# Fitting a minibinder to an acidic surface with hydrophobic patches

The site on this lipoyl-binding domain-containing protein from Polycladospora coralii poses a mixed chemical problem. Exposed leucines and valines lie among aspartates, glutamates and accessible backbone groups. A binder has to cover the hydrophobic side chains without stripping water from their polar neighbours and leaving them unpaired.

Target sequence: MIVRINRIKNSNSRGTIVEVASDYGTIEATWMGEVPDLQKLYDVEFDIPIKLRWGNEIKKSNHNSYSIYSFSESTCLIGKIVSSDRVDNCTLFKIGNSNVLLETIGEVYEAGSMIEVTTPEVLLYNTHV

Starting 92-residue minibinder: MKSRAEELREIVEEDAKEWNPNIKGQSRSEAYDVLAEVLLDLGLSSLSELGDYLEENYEYGIMEYTSSEGNTYRVYKVSNEEIPNEIRVIRR

Predicted starting complex, target first:
Amino acid sequence: MIVRINRIKNSNSRGTIVEVASDYGTIEATWMGEVPDLQKLYDVEFDIPIKLRWGNEIKKSNHNSYSIYSFSESTCLIGKIVSSDRVDNCTLFKIGNSNVLLETIGEVYEAGSMIEVTTPEVLLYNTHV
Amino acid sequence: MKSRAEELREIVEEDAKEWNPNIKGQSRSEAYDVLAEVLLDLGLSSLSELGDYLEENYEYGIMEYTSSEGNTYRVYKVSNEEIPNEIRVIRR
């Protein structure tokens, strides 16, 4: 996903807290690795470092469009289930053309469903592409 | 002169253009390094061959892998109606 660095805030134990803008919205996230440059564009991959429970952090969405936004101390990501696999407790989730593997707990929703994922933290990895 | 390890790292990058492995818990570059190390250890020459090896040699196609740096990964193939040939690299 292409993001622009709008603001560099403080650091935490994992990395640098940034505000990033994308075609799907603006979020606060933890940037992994070297501190990025303000107003620069990066191609990034998202990671959610917690286990997500179906019916709790993950809910069905009535929205038909991809969206990401931060609210209070949480980030919400609206996207589509690409595939659900019970073997590894991971679900492939997409926001536009960007894939994110979710580690999940509980009963899996049907592939193709739009879902809303709520997490206290999103990690960003620069793809260097 | 390139080592076999360096050749496999380049092969992984080229193969990933079509396979595009799904990753979790690390950078994409780290995941490609892990895949190249797995290919080297198994004597394989492509991500397609790795996919076949995983299906033939592990229940549900799942390998638990410890890298030369001591990090642990789950490397496996997922096949379903939507994505018939997906490889995942998950750092544990």
């Amino acid at each position: 996903m292409i993001v622009r660095i709008n603001r560099i805030k403080n650091s935490n134990s994992r990395g640098t807290i940034v505000e990033v803008a994308s075609d799907y919205g603006t979020i606060e996230a933890t940037w992994m690795g070297e501190v990025p440059d303000l107003q620069k564009l990066y191609d990034v991959e998202f990671d959610i470092p917690i286990k997500l429970r179906w019916g709790n952090e993950i809910k069905k969405s009535n929205h038909n469009s991809y969206s990401i936004y931060s609210f209070s101390e949480s980030t919400c990501l609206i996207g589509k289930i690409v595939s659900s696999d019970r073997v590894d407790n991971c679900t492939l989730f997409k926001i536009g053309n960007s894939n994110v593997l979710l580690e999940t707990i509980g009963e899996v929703y049907e592939a193709g469903s739009m879902i809303e994922v709520t997490t206290p933290e999103v990690l960003l990895y620069n793809t260097h592409v | 002169m390139k080592s076999r390890a360096e050749e496999l790292r380049e092969i992984v990058e080229e193969d990933a253009k079509e396979w595009n492995p799904n990753i979790k818990g690390q950078s994409r570059s780290e995941a490609y390094d892990v895949l190249a190390e797995v290919l080297l250890d198994l004597g394989l020459s492509s991500l397609s061959e790795l996919g076949d090896y995983l299906e033939e040699n592990y229940e549900y196609g799942i390998m638990e892998y410890t890298s030369s740096e001591g990090n642990t990964y789950r490397v496996y193939k997922v096949s379903n109606e939507e994505i018939p040939n997906e490889i995942r690299v998950i750092r544990r």

Every structure and outcome described here is computed, and none has been measured. Each trial mutates the parent, meaning the best design so far, and is ranked against it.

## 1. E82->L

Binder E82 sits in a loop and only grazes target V82 and A111. With leucine there, the design ranks far lower, and the parent stays. The variant has no reliable predicted placement on the target. A position this peripheral probably faces water and prefers a polar side chain, though such faint contacts hardly explain the size of the drop.

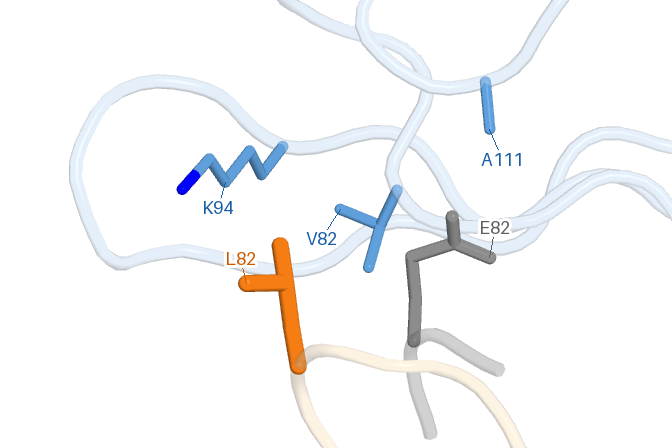
Binder E82->L laid onto the parent's pose, with the old side chain gray, the new one orange, and target V82, K94 and A111 blue. These views use one predicted model apiece and draw its polar contacts as dashes; the discussion ignores those that don't recur across predictions.

## 2. I62->N and V78->G

I62, on the binder's second strand, rests against target V87, while binder loop residue V78 lies against target D85. The pair ranks far lower and is dropped. No convincing complex emerges. Both mutations remove nonpolar surface facing the same target loop, and glycine may also loosen the backbone, so either could be responsible.

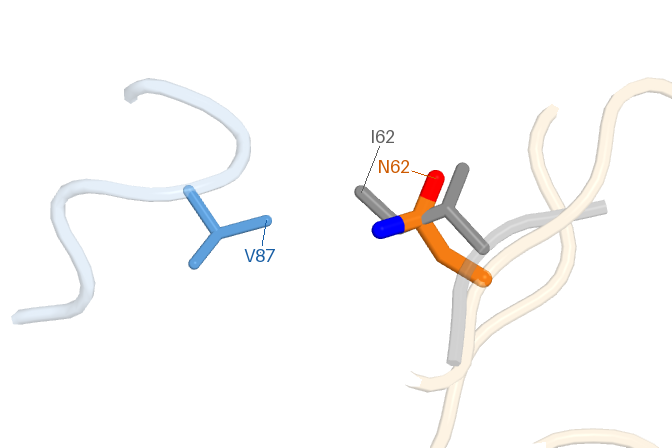
Binder I62->N overlaid on the parent's pose beside target V87.

## 3. R28->H, V78->Y and I90->V

R28, on the binder's second helix, forms a salt bridge with target E45. Binder V78 meets target D85, and I90, on the binder's fourth strand, covers target C90 and L101. This variant ranks far below the parent and is discarded. Its docking is uncertain. Histidine probably cannot maintain the salt bridge, tyrosine may crowd the loop, and valine has less reach, but these effects cannot be separated.

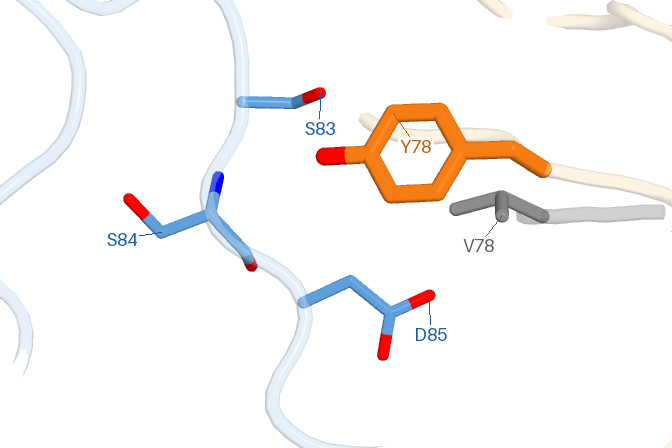
Binder V78->Y laid onto the parent's pose near target S83, S84 and D85.

## 4. E82->D and R88->M

Binder E82 skims target V82 and A111. R88, on the binder's fourth strand, pairs with target D88, hydrogen bonds to target S83 and the C90 backbone, and leans on target L101. Together the mutations rank far lower, and neither is kept. The prediction finds no dependable binding mode. Losing arginine's polar network is a plausible cause, although the shorter acid at position 82 may contribute.

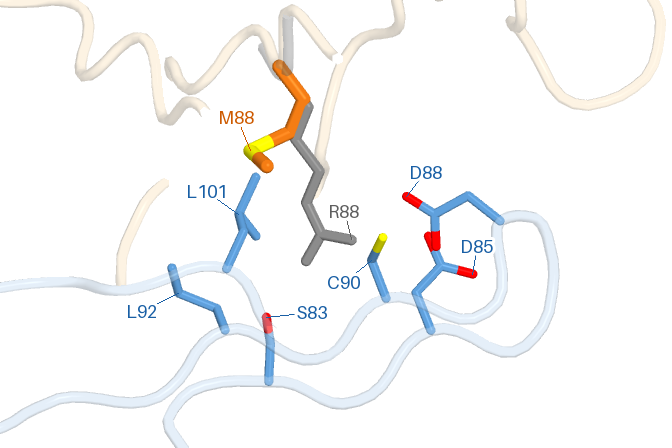
Binder R88->M overlaid on the parent's pose among target S83, D85, D88, C90, L92 and L101.

## 5. I62->M and E86->K

Binder I62 touches target V87, while E86, on the binder's fourth strand, only brushes target S83, L92 and L101. The result ranks far lower, leaving the parent in place. There are no trustworthy new contacts to read. Methionine keeps the hydrophobic character, so the charge reversal is the more drastic change, but this trial isolates neither.

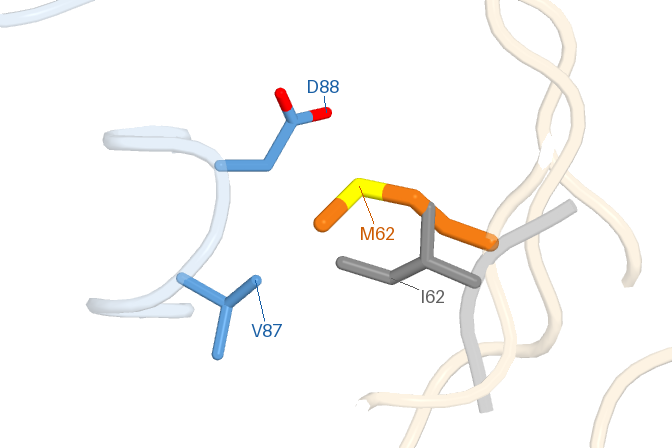
Binder I62->M beside target V87 and D88.

## 6. I83->D

Binder loop residue I83 makes a hydrophobic contact with target V82. Aspartate ranks far lower and is not retained. The binder no longer settles into a clear position, probably because a carboxylate against valine gives up hydration with no compensating partner.

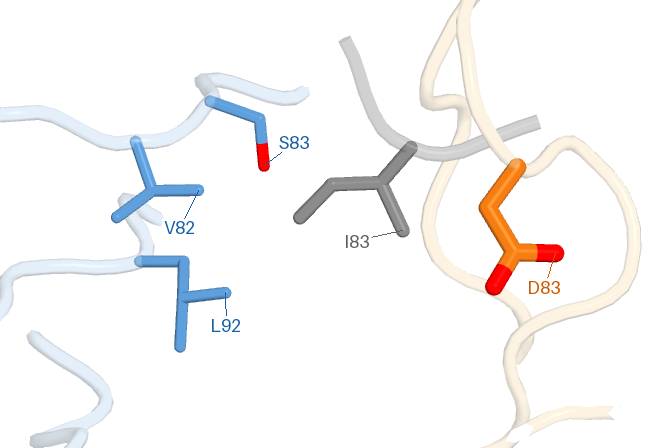
Binder I83->D with target V82, S83 and L92.

## 7. K24->Q

K24, on the binder's first strand, forms a salt bridge with target D47, hydrogen bonds to the backbone of target I48 and L101, and lies along target L101 and E103. The glutamine variant ranks far lower, so lysine stays. No well-defined complex is predicted. Glutamine can donate hydrogen bonds, but it likely lacks the charge and reach this spot needs.

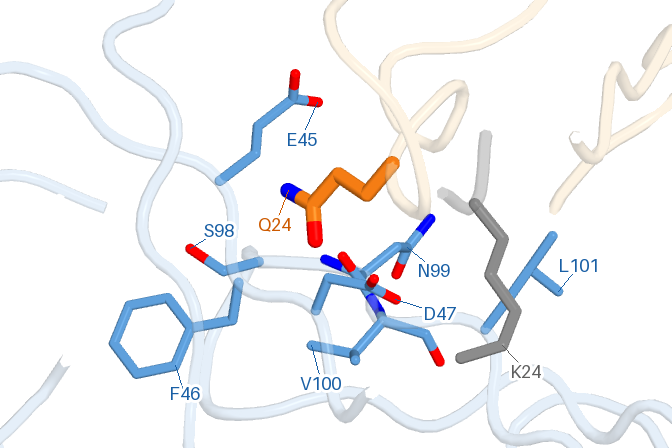
Binder K24->Q laid onto the parent's pose, with target residues including E45, D47, N99 and L101.

## 8. E13->K and E82->Q

E13, on the binder's first helix, has no persistent contact with the target, and binder E82 lies at the fringe of target V82 and A111. This design ranks higher and becomes the parent, carrying both mutations forward.

K13 also lacks a steady partner, and Q82 only grazes target V82 and S83. Binder I83 gains packing against target L92, while binder K24 loses its contact with target E103 and binder R88 its hydrogen bond to target S83. These shifts do not clearly explain the gain. Both mutations make the binder less negative, which may suit an acidic site.

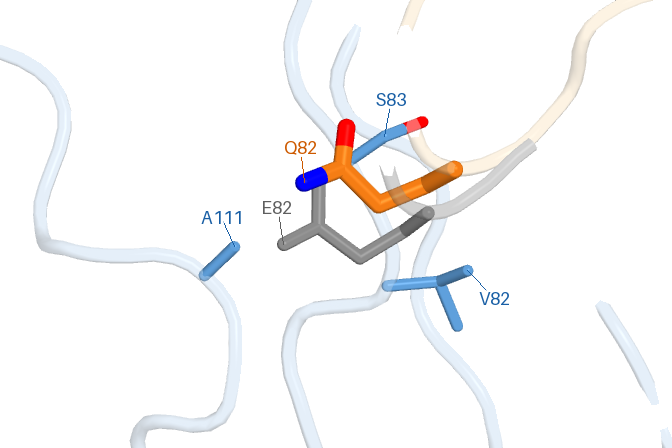
Binder E82->Q near target V82, S83 and A111.

## 9. Y76->R

Y76, on the binder's third strand, rests against target D88 and hydrogen bonds to it. Arginine ranks higher and joins the parent.

R76 forms salt bridges with target D85 and D88 and packs against target V87 and D88. Elsewhere, the hydrogen bond from binder N22 to target N99, also seen in the starting model, is regained, and binder I83 loses target L92. The likely reason for the gain is that arginine matches both sides of this loop's chemistry: its guanidinium pairs with the acids while the long side chain covers the valine.

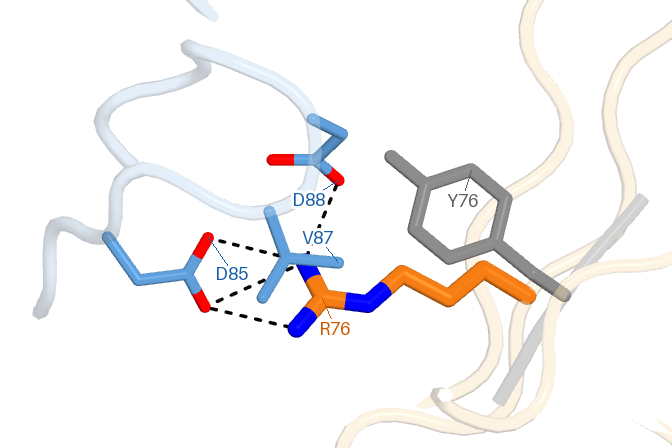
Binder Y76->R with target D85, V87 and D88.

## 10. I23->V

I23, on the binder's first strand, makes only glancing contact with target L101. Valine ranks about the same and is not adopted. It lightly brushes target E45 and L101, suggesting that the missing methyl group contributes little to the interface.

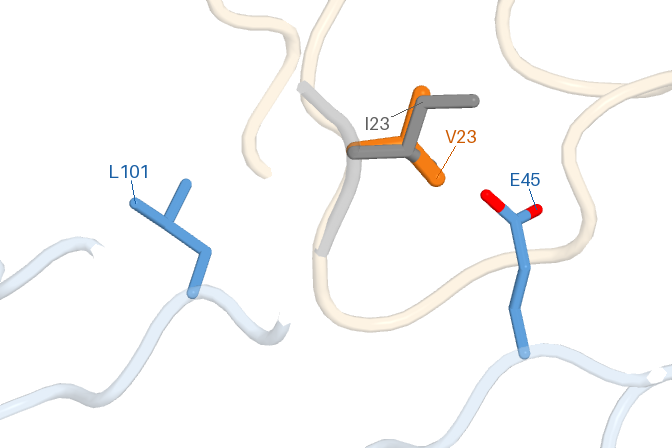
Binder I23->V near target E45 and L101.

## 11. K24->R, R74->E and I83->D

Binder K24 engages target D47 and the backbone of target I48 and L101. R74, on the binder's third strand, just reaches target D88, and binder I83 now only skims target V82 and S83. The combination ranks far lower and is set aside. It cannot be placed with confidence. Arginine may be too broad for lysine's niche, glutamate may repel target D88, and I83->D already ranks far lower alone in trial 6. Arginine at position 24 therefore cannot be judged separately.

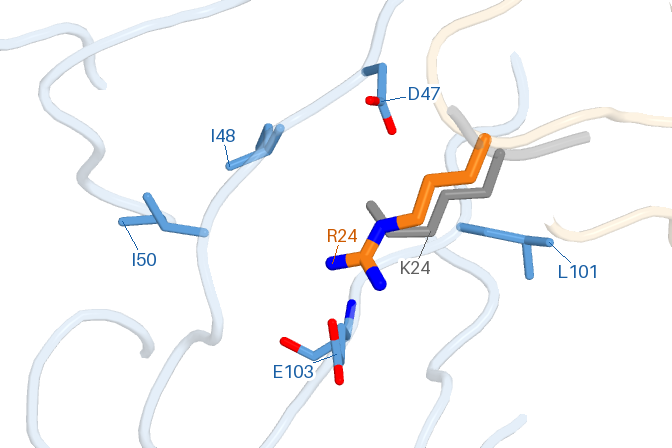
Binder K24->R overlaid on the parent's pose among target D47, I48, I50, L101 and E103.

## 12. Y60->D

Binder loop residue Y60 lies against target V87. The ranking is essentially unchanged with aspartate, and the parent stands. D60 still contacts target V87, although binder I90 loses its packing against target L101. The aromatic ring appears dispensable.

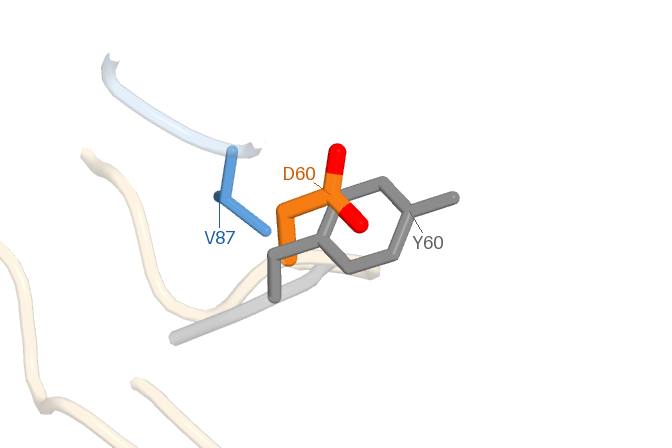
Binder Y60->D beside target V87.

## 13. K24->S

This mutation shortens the binder lysine that links target D47 with the backbone of target I48 and L101. Serine ranks far lower and is rejected. As with glutamine, the predicted docking becomes unreliable, strengthening the inference that polarity alone cannot replace a long, positively charged side chain here.

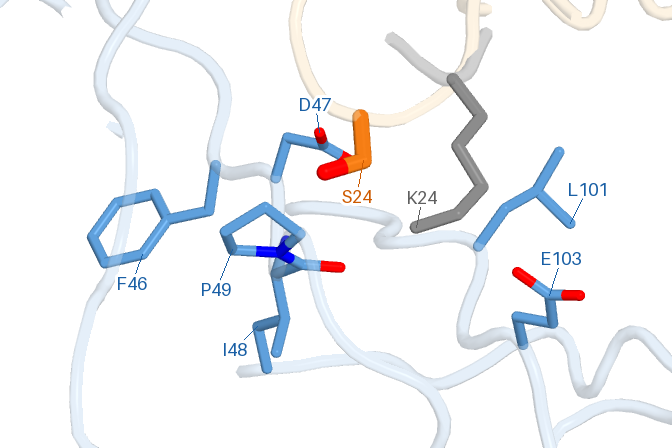
Binder K24->S laid onto the parent's pose, with target residues including D47, I48, L101 and E103.

## 14. Q26->M, S27->P and Y60->N

All three positions lie in binder loops: Q26 grazes target Y125, S27 packs against it, and Y60 meets target V87. The variant ranks about level with the parent, which is retained. Each replacement keeps its predecessor's contact, so these positions seem tolerant, though opposing effects could cancel.

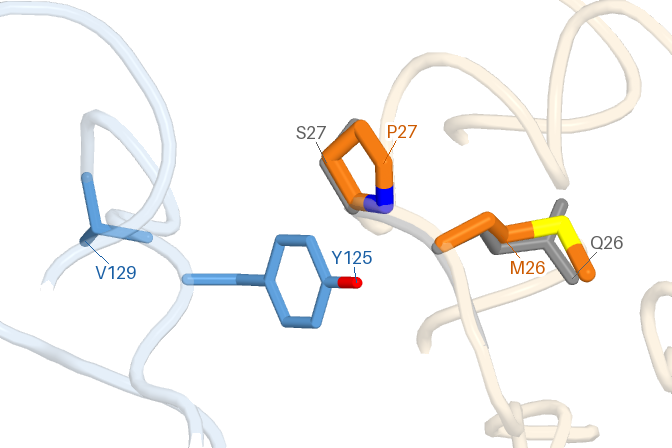
Binder S27->P and Q26->M near target Y125 and V129.

## 15. P21->I, Y60->D and I62->M

P21, on the binder's first strand, has no lasting target contact, while binder Y60 and I62 both touch target V87. The triple mutant ranks higher and becomes the parent.

I21 still has no steady contact, D60 keeps target V87, and M62 spans target V87 and D88. Binder I90 shifts its packing from target L101 to D88. Flexible methionine may fit the target loop more closely, or replacing proline may regularize the binder's strand. Y60->D makes little difference alone, and neither of the others is isolated. Methionine is evidently acceptable here, so the drop in trial 5 may reflect E86->K or the different parent.

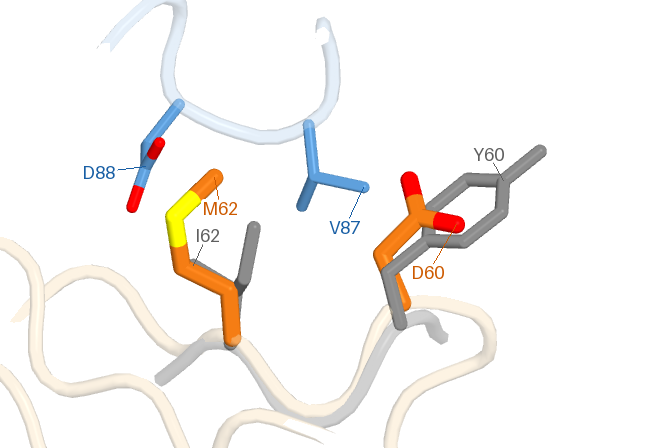
Binder I62->M and Y60->D with target V87 and D88.

## 16. R88->L

Binder R88 forms a salt bridge with target D88, hydrogen bonds to target S83 and rests on target L101. Leucine ranks lower, so arginine remains. L88 keeps only the contact with target L101. Binder I90 moves back from target D88 to L101, binder N22 loses target L101, and binder M62 loses target V87. Hydrophobic packing apparently cannot replace arginine's polar interactions, consistent with the methionine variant in trial 4.

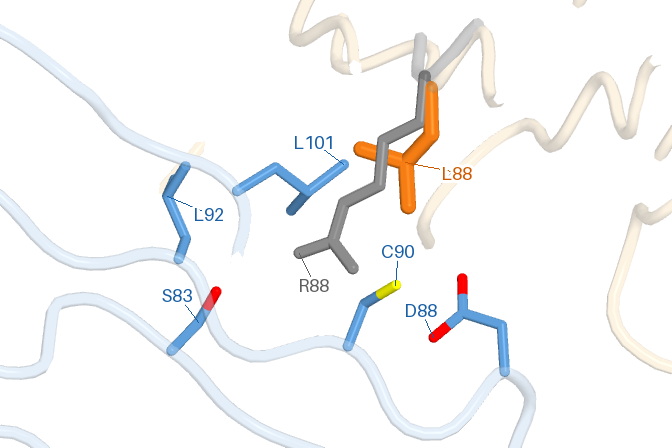
Binder R88->L among target S83, D88, C90, L92 and L101.

## The resulting design and what the target wants

The best design comes from trial 15 and carries E13->K, P21->I, Y60->D, I62->M, Y76->R and E82->Q. It ranks far higher than the start, and its interface is predicted with confidence.

Final sequence: MKSRAEELREIVKEDAKEWNINIKGQSRSEAYDVLAEVLLDLGLSSLSELGDYLEENYEDGMMEYTSSEGNTYRVRKVSNEQIPNEIRVIRR

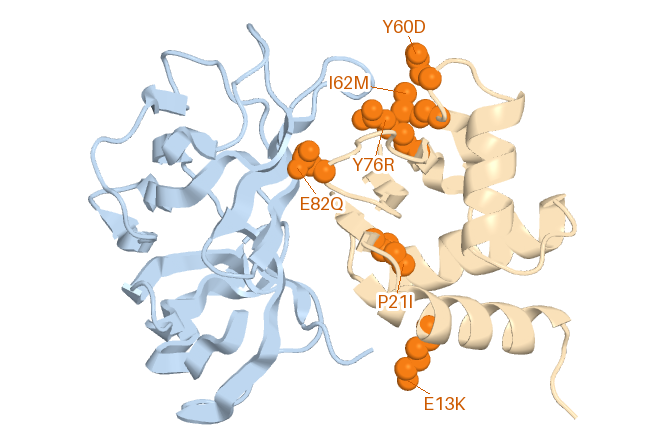
The whole final complex, with the target pale blue, the binder pale orange, and side chains that differ from the start as orange spheres.

The predictions favor long, positive side chains placed directly against the target's acids. The clearest cases are binder K24 at target D47 and the nearby backbone, binder R76 at target D85 and D88, and binder R88 at target D88 and S83. In the final model, binder R28 and R92 also pair with target E45 and E103 respectively, though neither is tested alone.

Around these charges, the models favor hydrophobic packing: binder I83 on target V82, and binder M62 and I90 against the target loop bearing V87 and D88. Binder N22 covers target L92 and L101 while hydrogen bonding to target N99. Binder positions 23, 26, 27 and 60 appear tolerant of the replacements tried.

The predictions disfavor neutral replacements for binder K24 or R88, an acid at position 83, and leucine at position 82. Nor does extra positive charge guarantee a gain, as the variant containing E86->K shows. Its best-supported use is in a side chain that reaches a specific target carboxylate while covering the hydrophobic surface beside it.